Designing a nanobody against ribosomal silencing factor RsfS

The target is RsfS from Pelosinus: MSDTTKTLEEMIVAAAEDKKATDVVVLNVDGVSSVADFYVVCSAKSTIQVQAIADNIEDELKKQGIDLLHKEGHRQGRWILLDFGSGIAHIFVEEEREYYNLERLWGKARAMDSEEQLSENK

The starting nanobody, numbered sequentially along the chain: QVQLVESGGGLVQAGGSLRLSCAASGSLSDFNVVGWYRQAPGKQRELVAAIIGEIDTIYADSVKGRFTLSRDNAKNTVYLQMNSLKPEDTAVYYCNVGSRRSYWGQGTQVTVSS

The two are predicted to dock like this:
């Protein structure tokens, strides 16, 4: 089956969901990030599952010829960051996601009225 | 507990530059989000810039291209290089680092004269 030409974002989301990542969100960070166009942010309940999600994302993208540029936090498994250049995946244990709240930080960085962005998520 | 000490603020003419520093009492490598916020008189506190992990930095639209955020984990210090300063950059600048808790410095005043 041909494929549709999946975007980098779609591949990351699919690989995360394949390993049962929850609360998968894509943030458009173009214009505010120094390196990336988007973040994929997702969660899991345990550090072992966080590591499994990150490994699957890396492995599935490597099958498509997309190599990881940088990886952080895999050993601890509480927040793993996978850098693919224009896209960065963030995989959190649920508690860490609540503390860092990248979605709120991203909303504060934009020039738009922050209330509109934040109220949509409440 | 983590203490953050900001320095480098002061009075500068428009178009000038300042470099803010934030020295942390603990290892910065323990914090995945580090950055700066600012608050001008009569305004709400706003994000200036934040480093996410070790690889990405996000900037408020109002400072992008003029400010550069960096950190030196060996010195446990976060830097904000501010170039092409404008009077609207006048504010108290606060260092912020985050882990399971967010820690803030006491702030350093930046005043940009016309």
């Amino acid at each position: 089956m041909s494929d549709t030409t999946k975007t980098l974002e779609e591949m990351i989301v699919a690989a995360a969901e394949d390993k049962k990542a929850t609360d998968v969100v894509v943030l458009n960070v173009d214009g505010v990030s120094s390196v990336a166009d988007f973040y994929v942010v997702c969660s899991a309940k345990s550090t072992i599952q966080v590591q499994a999600i990150a490994d699957n994302i890396e492995d599935e993208l490597k099958k498509q010829g997309i190599d990881l540029l940088h990886k952080e936090g895999h050993r601890q498994g509480r927040w793993i960051l996978l850098d693919f250049g224009s896209g960065i995946a963030h995989i959190f244990v649920e508690e860490e996601r609540e503390y860092y709240n990248l979605e709120r930080l991203w909303g504060k960085a934009r020039a738009m009225d922050s209330e509109e962005q934040l109220s949509e998520n409440k | 507990q983590v203490q953050l000490v900001e320095s480098g603020g002061g009075l500068v003419q428009a178009g000038g530059s300042l470099r803010l520093s934030c020295a942390a009492s603990g290892s910065l490598s323990d914090f995945n989000v580090v950055g700066w916020y600012r608050q001008a008189p009569g305004k709400q506190r706003e994000l200036v810039a934040a480093i996410i992990g070790e690889i990405d930095t996000i900037y408020a639209d109002s400072v992008k291209g003029r400010f550069t955020l960096s950190r030196d984990n060996a010195k446990n210090t976060v830097y904000l290089q501010m170039n092409s300063l404008k009077p609207e950059d006048t504010a108290v600048y606060y260092c912020n680092v985050g882990s399971r808790r967010s820690y803030w410095g006491q702030g350093t005043q930046v005043t940009v004269s016309s």

All structures and binding outcomes here come from computational prediction, not from measurement.

Round 1 swaps Asp56Tyr in the binder's CDR2, and predicted affinity decreases sharply. Asp56 hydrogen-bonds to the target's Ser33, Ser34 and Tyr39, and to the backbone of Ser34 and Val35. The variant has no reliable pose, probably because a bulky ring cannot replace a small carboxylate in that network. The starting design remains the incumbent, the best so far.

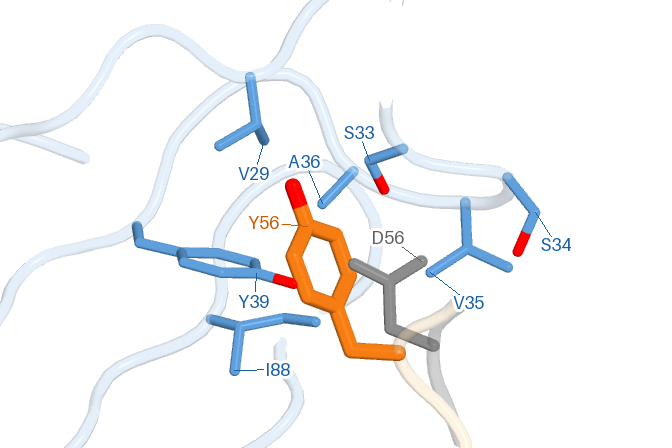
Asp56Tyr overlaid on the earlier pose near target Ser33, Ser34 and Tyr39, with the old side chain gray, the new one orange and target residues blue. These views use one predicted model apiece and draw its polar contacts as dashes; a bond that most other predictions lack is treated as absent in the text.

Round 2 pairs Gly53Arg with Ile58Met in CDR2, which is expected to enhance affinity. Gly53 hardly reaches the target, whereas arginine lies against target Trp79 and Leu81 and hydrogen-bonds to the Trp79 backbone. Binder position 58 trades target Val32 and Ser33 for Tyr39, Leu105 and Trp106, a hydrophobic patch suited to flexible methionine. Either swap could be responsible, and both enter the incumbent.

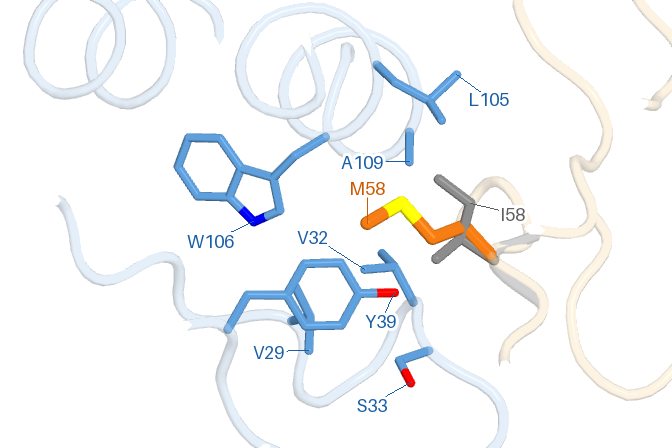
Ile58Met among target Val32, Ser33, Tyr39, Leu105 and Trp106.

Round 3 makes Gly98Gln in CDR3, and predicted affinity increases. Glycine grazes target Tyr100, and glutamine only brushes Tyr99 and Tyr100, so the contacts do little to explain the gain. Gln98 is carried forward.

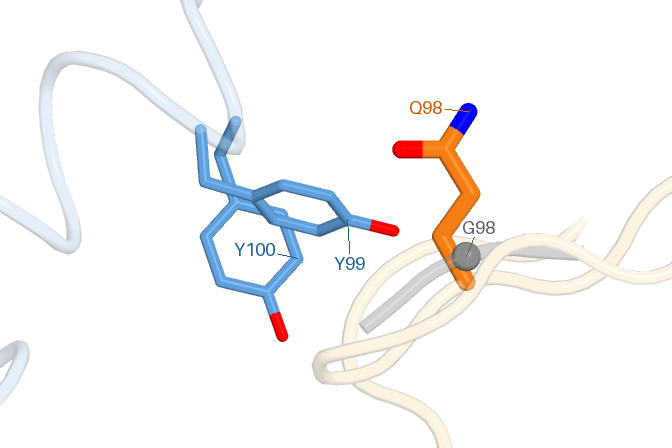
Gly98Gln beside target Tyr99 and Tyr100.

In round 4, Ile52Pro and Tyr59Thr together are expected to reduce affinity greatly. In the incumbent, Ile52 nestles among target Tyr39, Trp79, Leu102 and Leu105, while Tyr59 pairs backbones with target Val32. No dependable pose emerges. Proline may distort the CDR2 strand, though the threonine could also contribute. Both are dropped.

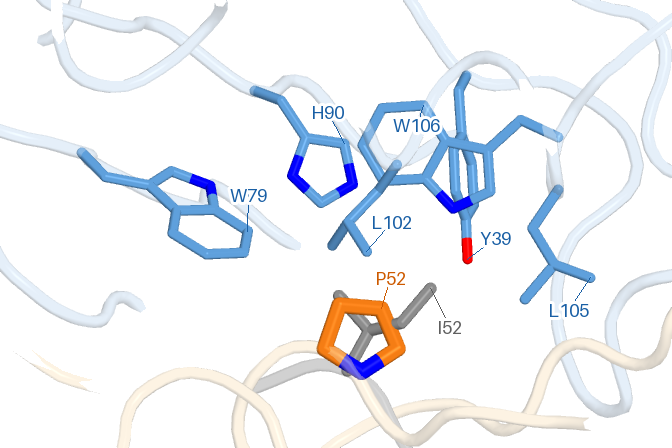
Ile52Pro near target Tyr39, Trp79, Leu102 and Leu105.

Round 5 tries Thr57Ser, and predicted affinity decreases. Both residues make the same backbone hydrogen bonds to target Ser34, and binder Arg53 even gains a salt bridge to target Glu72, so the contacts don't account for the loss. Threonine's branched side chain may steady the strand better, and it stays.

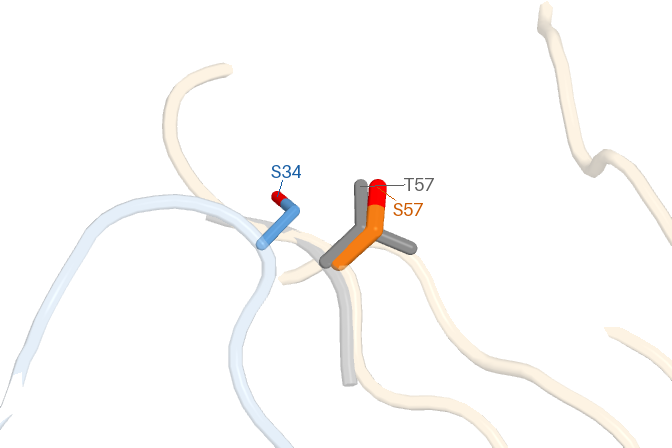
Thr57Ser next to target Ser34.

Round 6 combines Ile55Val with Thr57Ser, a pair expected to reduce affinity. Valine keeps isoleucine's contacts with target His70, Glu72, Leu81 and Asp83, and serine keeps the bonds to target Ser34. Since Thr57Ser is unfavorable alone, little can be concluded about valine. The incumbent stands.

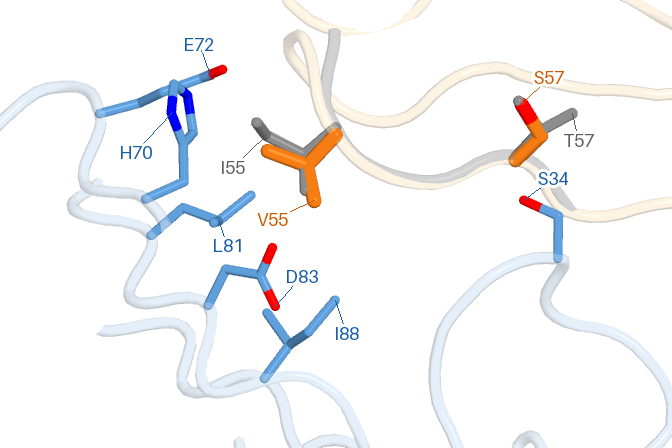
Ile55Val and Thr57Ser with target Ser34, His70, Glu72, Leu81 and Asp83.

With Gln98Tyr and Ser99Leu in round 7, predicted affinity decreases steeply. Neither new residue holds a stable contact. The backbone bond from binder Ser99 to target Tyr100 disappears, as do those from binder Arg101 and Ser102 to target Tyr99. The added bulk may displace CDR3, and neither swap is kept.

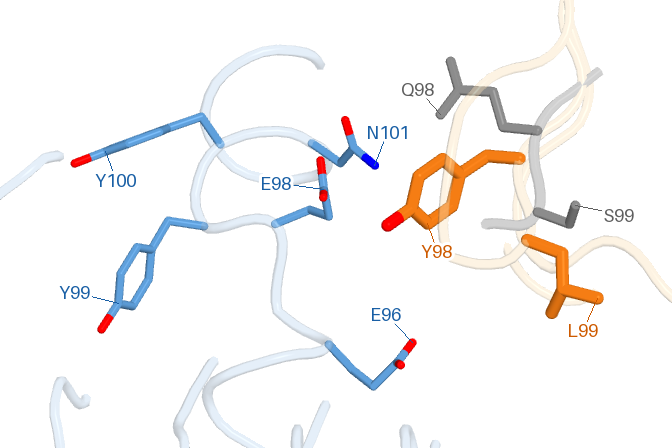
Gln98Tyr and Ser99Leu near target Tyr99 and Tyr100.

Round 8 tests Arg53Met, leaving predicted affinity essentially unchanged. Methionine gives up the hydrogen bond to target Trp79 but still rests on Trp79 and Leu81, and adds Glu72. This suggests that a long side chain covering the surface matters more here than charge. The incumbent keeps arginine.

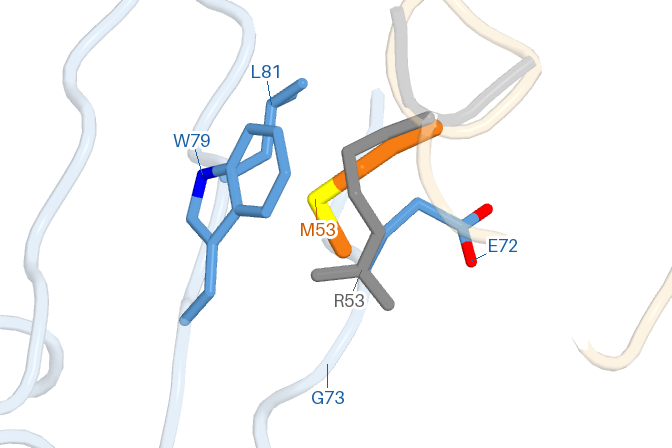
Arg53Met against target Glu72, Trp79 and Leu81.

Round 9 brings Arg53Thr and Arg100Tyr, and the expected reduction in affinity is large. Threonine is probably too short to cover target Trp79 and Leu81. Tyrosine cannot form the salt bridges that binder Arg100 makes with target Glu95 and Glu96, although it removes a like-charge encounter with target Arg78. Without a credible pose, these effects can't be separated. Both arginines stay.

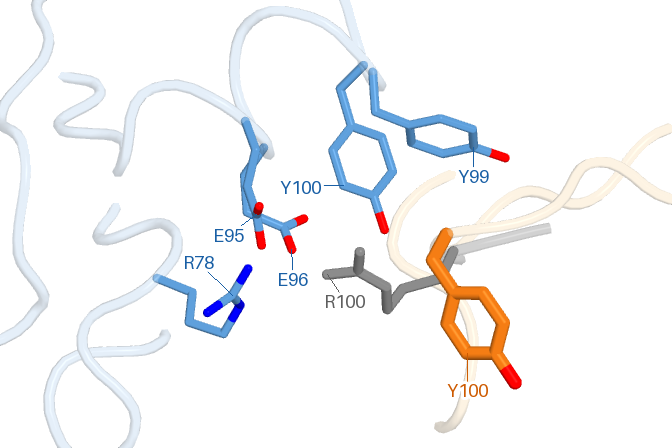
Arg100Tyr overlaid on the earlier pose near target Arg78, Glu95 and Glu96.

Round 10 introduces Ser99Gly and Ser102Thr in CDR3, and predicted affinity increases. The backbone bond from binder position 99 moves from target Tyr100 to Tyr99. Thr102 keeps serine's backbone bond to target Tyr99 and adds a side-chain bond, while binder Gln98 settles onto target Tyr100. Glycine's flexibility may let the loop fit these rings better, but neither swap is isolated. This becomes the incumbent.

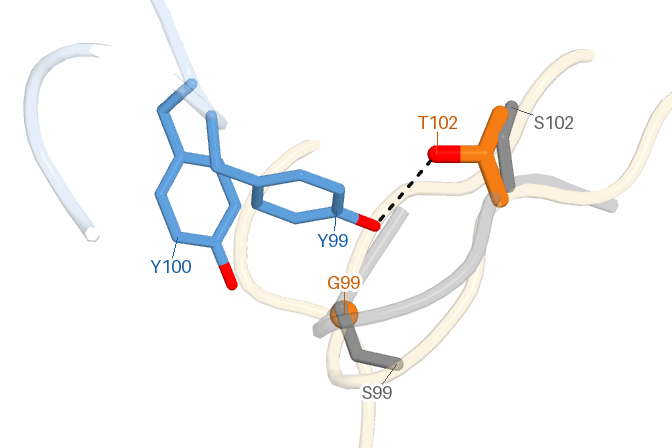
Ser99Gly and Ser102Thr beside target Tyr99 and Tyr100.

Round 11 applies two reversions, Arg53Gly and Gly99Ser, which are expected to reduce affinity substantially. Glycine loses the contacts with target Trp79 and Leu81, and serine only skims target Tyr99 and Tyr100, without the backbone bond. CDR2 and CDR3 both lose contacts, so either could be the cause. The reversions are discarded.

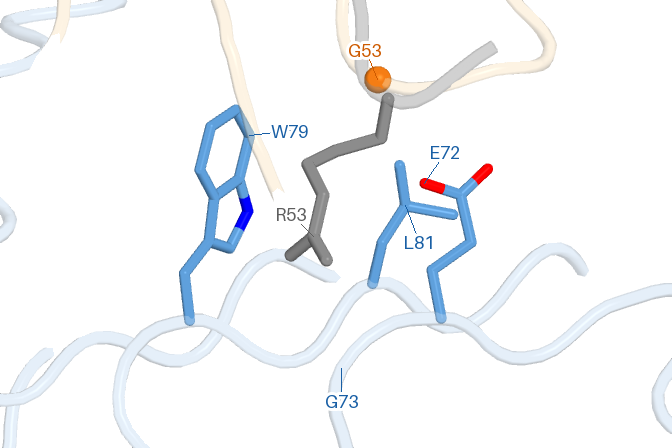
Arg53Gly near target Glu72, Trp79 and Leu81.

For round 12 the swaps are Ile52Leu and Thr102Ser, and predicted affinity decreases. Leucine retains target Tyr39, Trp79 and Leu102 but misses Leu105, while serine loses the side-chain bond to target Tyr99. Shape may matter at both sites, since even these conservative changes shed contacts. Neither is adopted.

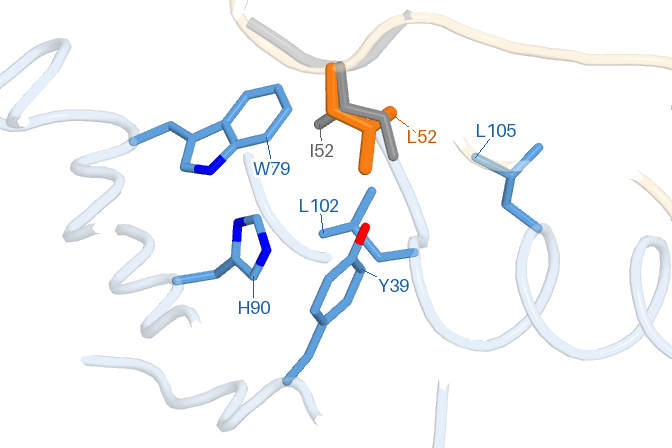
Ile52Leu among target Tyr39, Trp79, Leu102 and Leu105.

Round 13 makes Arg53Pro and Tyr59Lys, and predicted affinity falls a long way. No trustworthy pose is found. Proline lacks arginine's reach toward target Trp79 and restricts the backbone, while lysine might unsettle the strand that pairs with target Val32. The incumbent is unchanged.

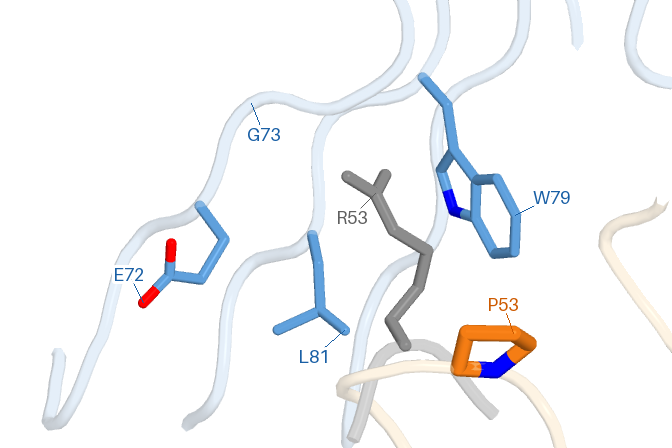
Arg53Pro near target Trp79 and Leu81.

Round 14 is Asp56Glu alone, and it is expected to reduce affinity severely. Glutamate still hydrogen-bonds to target Ser33 and Tyr39 but loses the bonds to Ser34 and Val35. The charge is identical, so the extra methylene probably pushes the carboxylate out of register. Together with the tyrosine result, this points to a tight size requirement, and Asp56 stays.

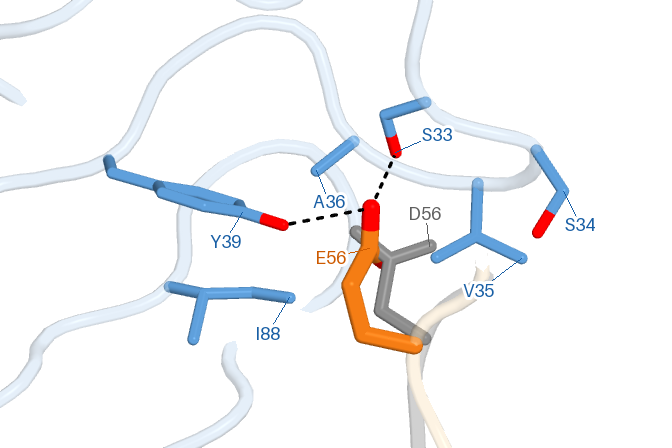
Asp56Glu with target Ser33, Ser34, Val35 and Tyr39.

In round 15, Arg53Tyr comes with Thr102Met, and predicted affinity decreases. Tyrosine preserves arginine's contacts with target Trp79 and Leu81 and adds Glu72. Methionine has no hydroxyl and keeps only the backbone bond to target Tyr99, while binder Lys64 lets go of target Val32 and Ser33. These losses may explain the result, though tyrosine isn't cleared. Both swaps are set aside.

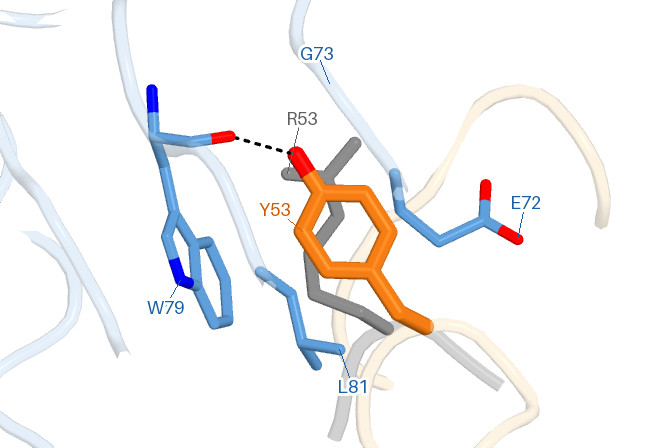
Arg53Tyr against target Glu72, Trp79 and Leu81.

Round 16 tries Met58Phe with Gln98Tyr, and a large decrease in predicted affinity follows. Phenylalanine adds target Val29, Val32, Ser33 and Ala109 to methionine's contacts, and tyrosine stays on target Tyr100 while gaining a hydrogen bond to Arg104. However, binder Ile52, Ile55 and Asp56 lose target Leu102, Asp83 and Ile88, respectively. The rings may be nudging CDR2 out of place despite touching more surface. The incumbent holds.

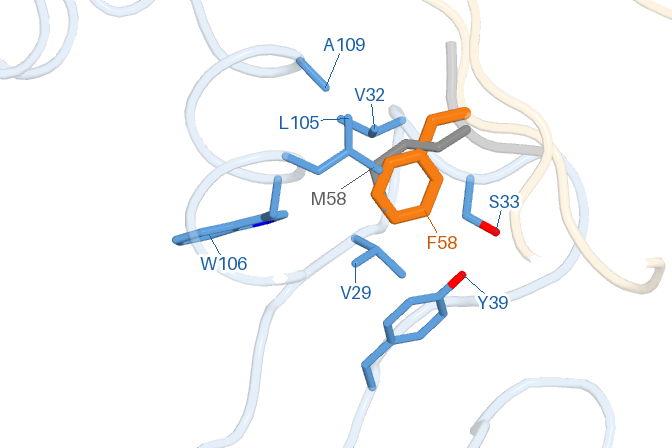
Met58Phe among target Val29, Val32, Tyr39, Leu105 and Trp106.

Round 17 pairs Asn32Lys in CDR1 with Thr102Ser, and affinity is expected to decrease. Lysine still leans on target Trp79 and Tyr100 but lacks asparagine's hydrogen bond to Tyr100. Serine is left with only a faint touch on target Tyr99. Either loss at these tyrosines could matter, and neither swap is retained.

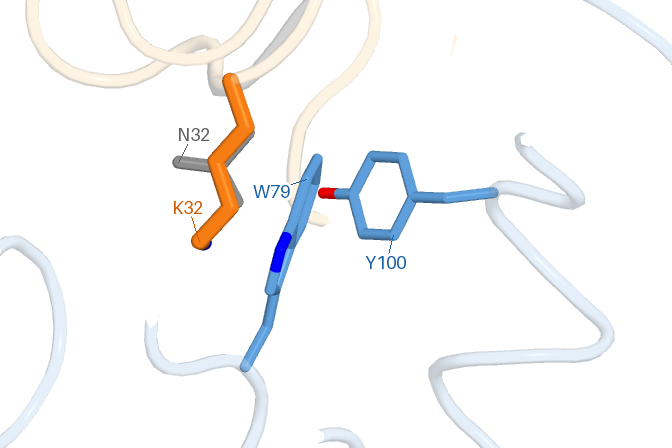
Asn32Lys beside target Trp79 and Tyr100.

Round 18 combines Thr57Lys and Thr102Ser, with a steep decrease in predicted affinity. Lysine preserves the backbone bonds to target Ser34, but binder Ile52 loses target Tyr39 and Leu102, and serine again hardly engages target Tyr99. As with serine at position 57, losing the branched side chain may loosen the strand, though the pairing leaves this uncertain. Both swaps are dropped.

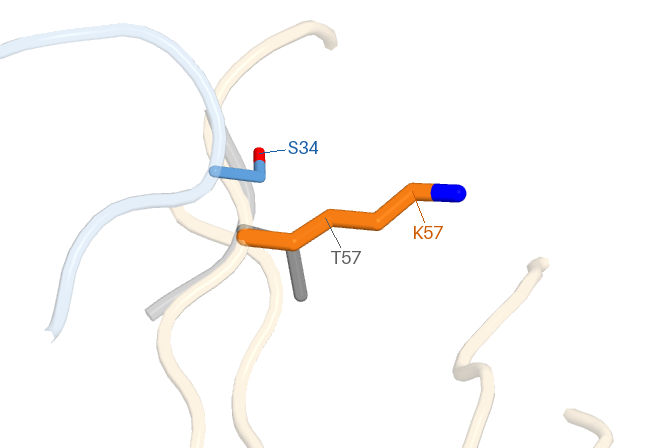
Thr57Lys next to target Ser34.

The best design overall is the round 10 incumbent, carrying Gly53Arg, Ile58Met, Gly98Gln, Ser99Gly and Ser102Thr. Its interface is confidently modelled, and its predicted affinity is far above the starting design's.

Final sequence: QVQLVESGGGLVQAGGSLRLSCAASGSLSDFNVVGWYRQAPGKQRELVAAIIREIDTMYADSVKGRFTLSRDNAKNTVYLQMNSLKPEDTAVYYCNVQGRRTYWGQGTQVTVSS

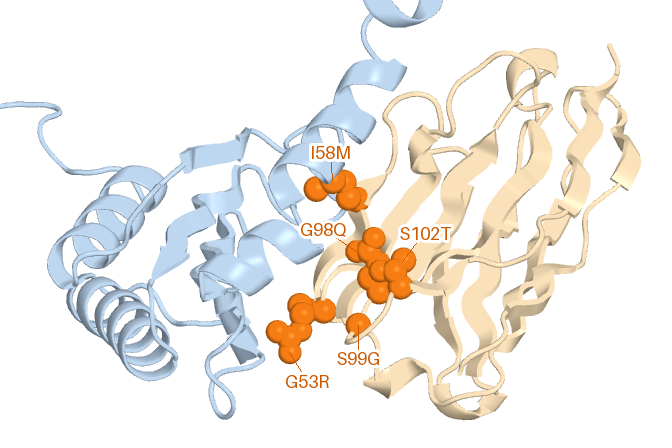
The final complex, with the target pale blue, the binder pale orange and side chains that differ from the start as orange spheres.

The predictions favor a binder whose CDR2 carries much of the interface. Asp56 supplies a short carboxylate to the target's Ser33 to Val35 loop and Tyr39, while binder Thr57 and Tyr59 pair backbones with that loop, and threonine is preferred at 57. Binder Ile52 and Met58 cover the hydrophobic patch around target Tyr39 and Leu105, with Ile55 resting on target His70 and Leu81. Binder position 53 appears to need a long side chain over target Trp79 and Leu81, and arginine and methionine serve about equally.

At target Tyr99 and Tyr100, the predictions favor binder Gln98, a flexible Gly99, and compact hydrogen-bonding side chains at Asn32 and Thr102. Avoid lengthening or enlarging Asp56, or trimming Thr57 to serine. Be wary too of proline at binder positions 52 and 53, short residues at 53, aromatics at 58 and 98, and replacing Thr102, although the evidence against these comes only from paired swaps.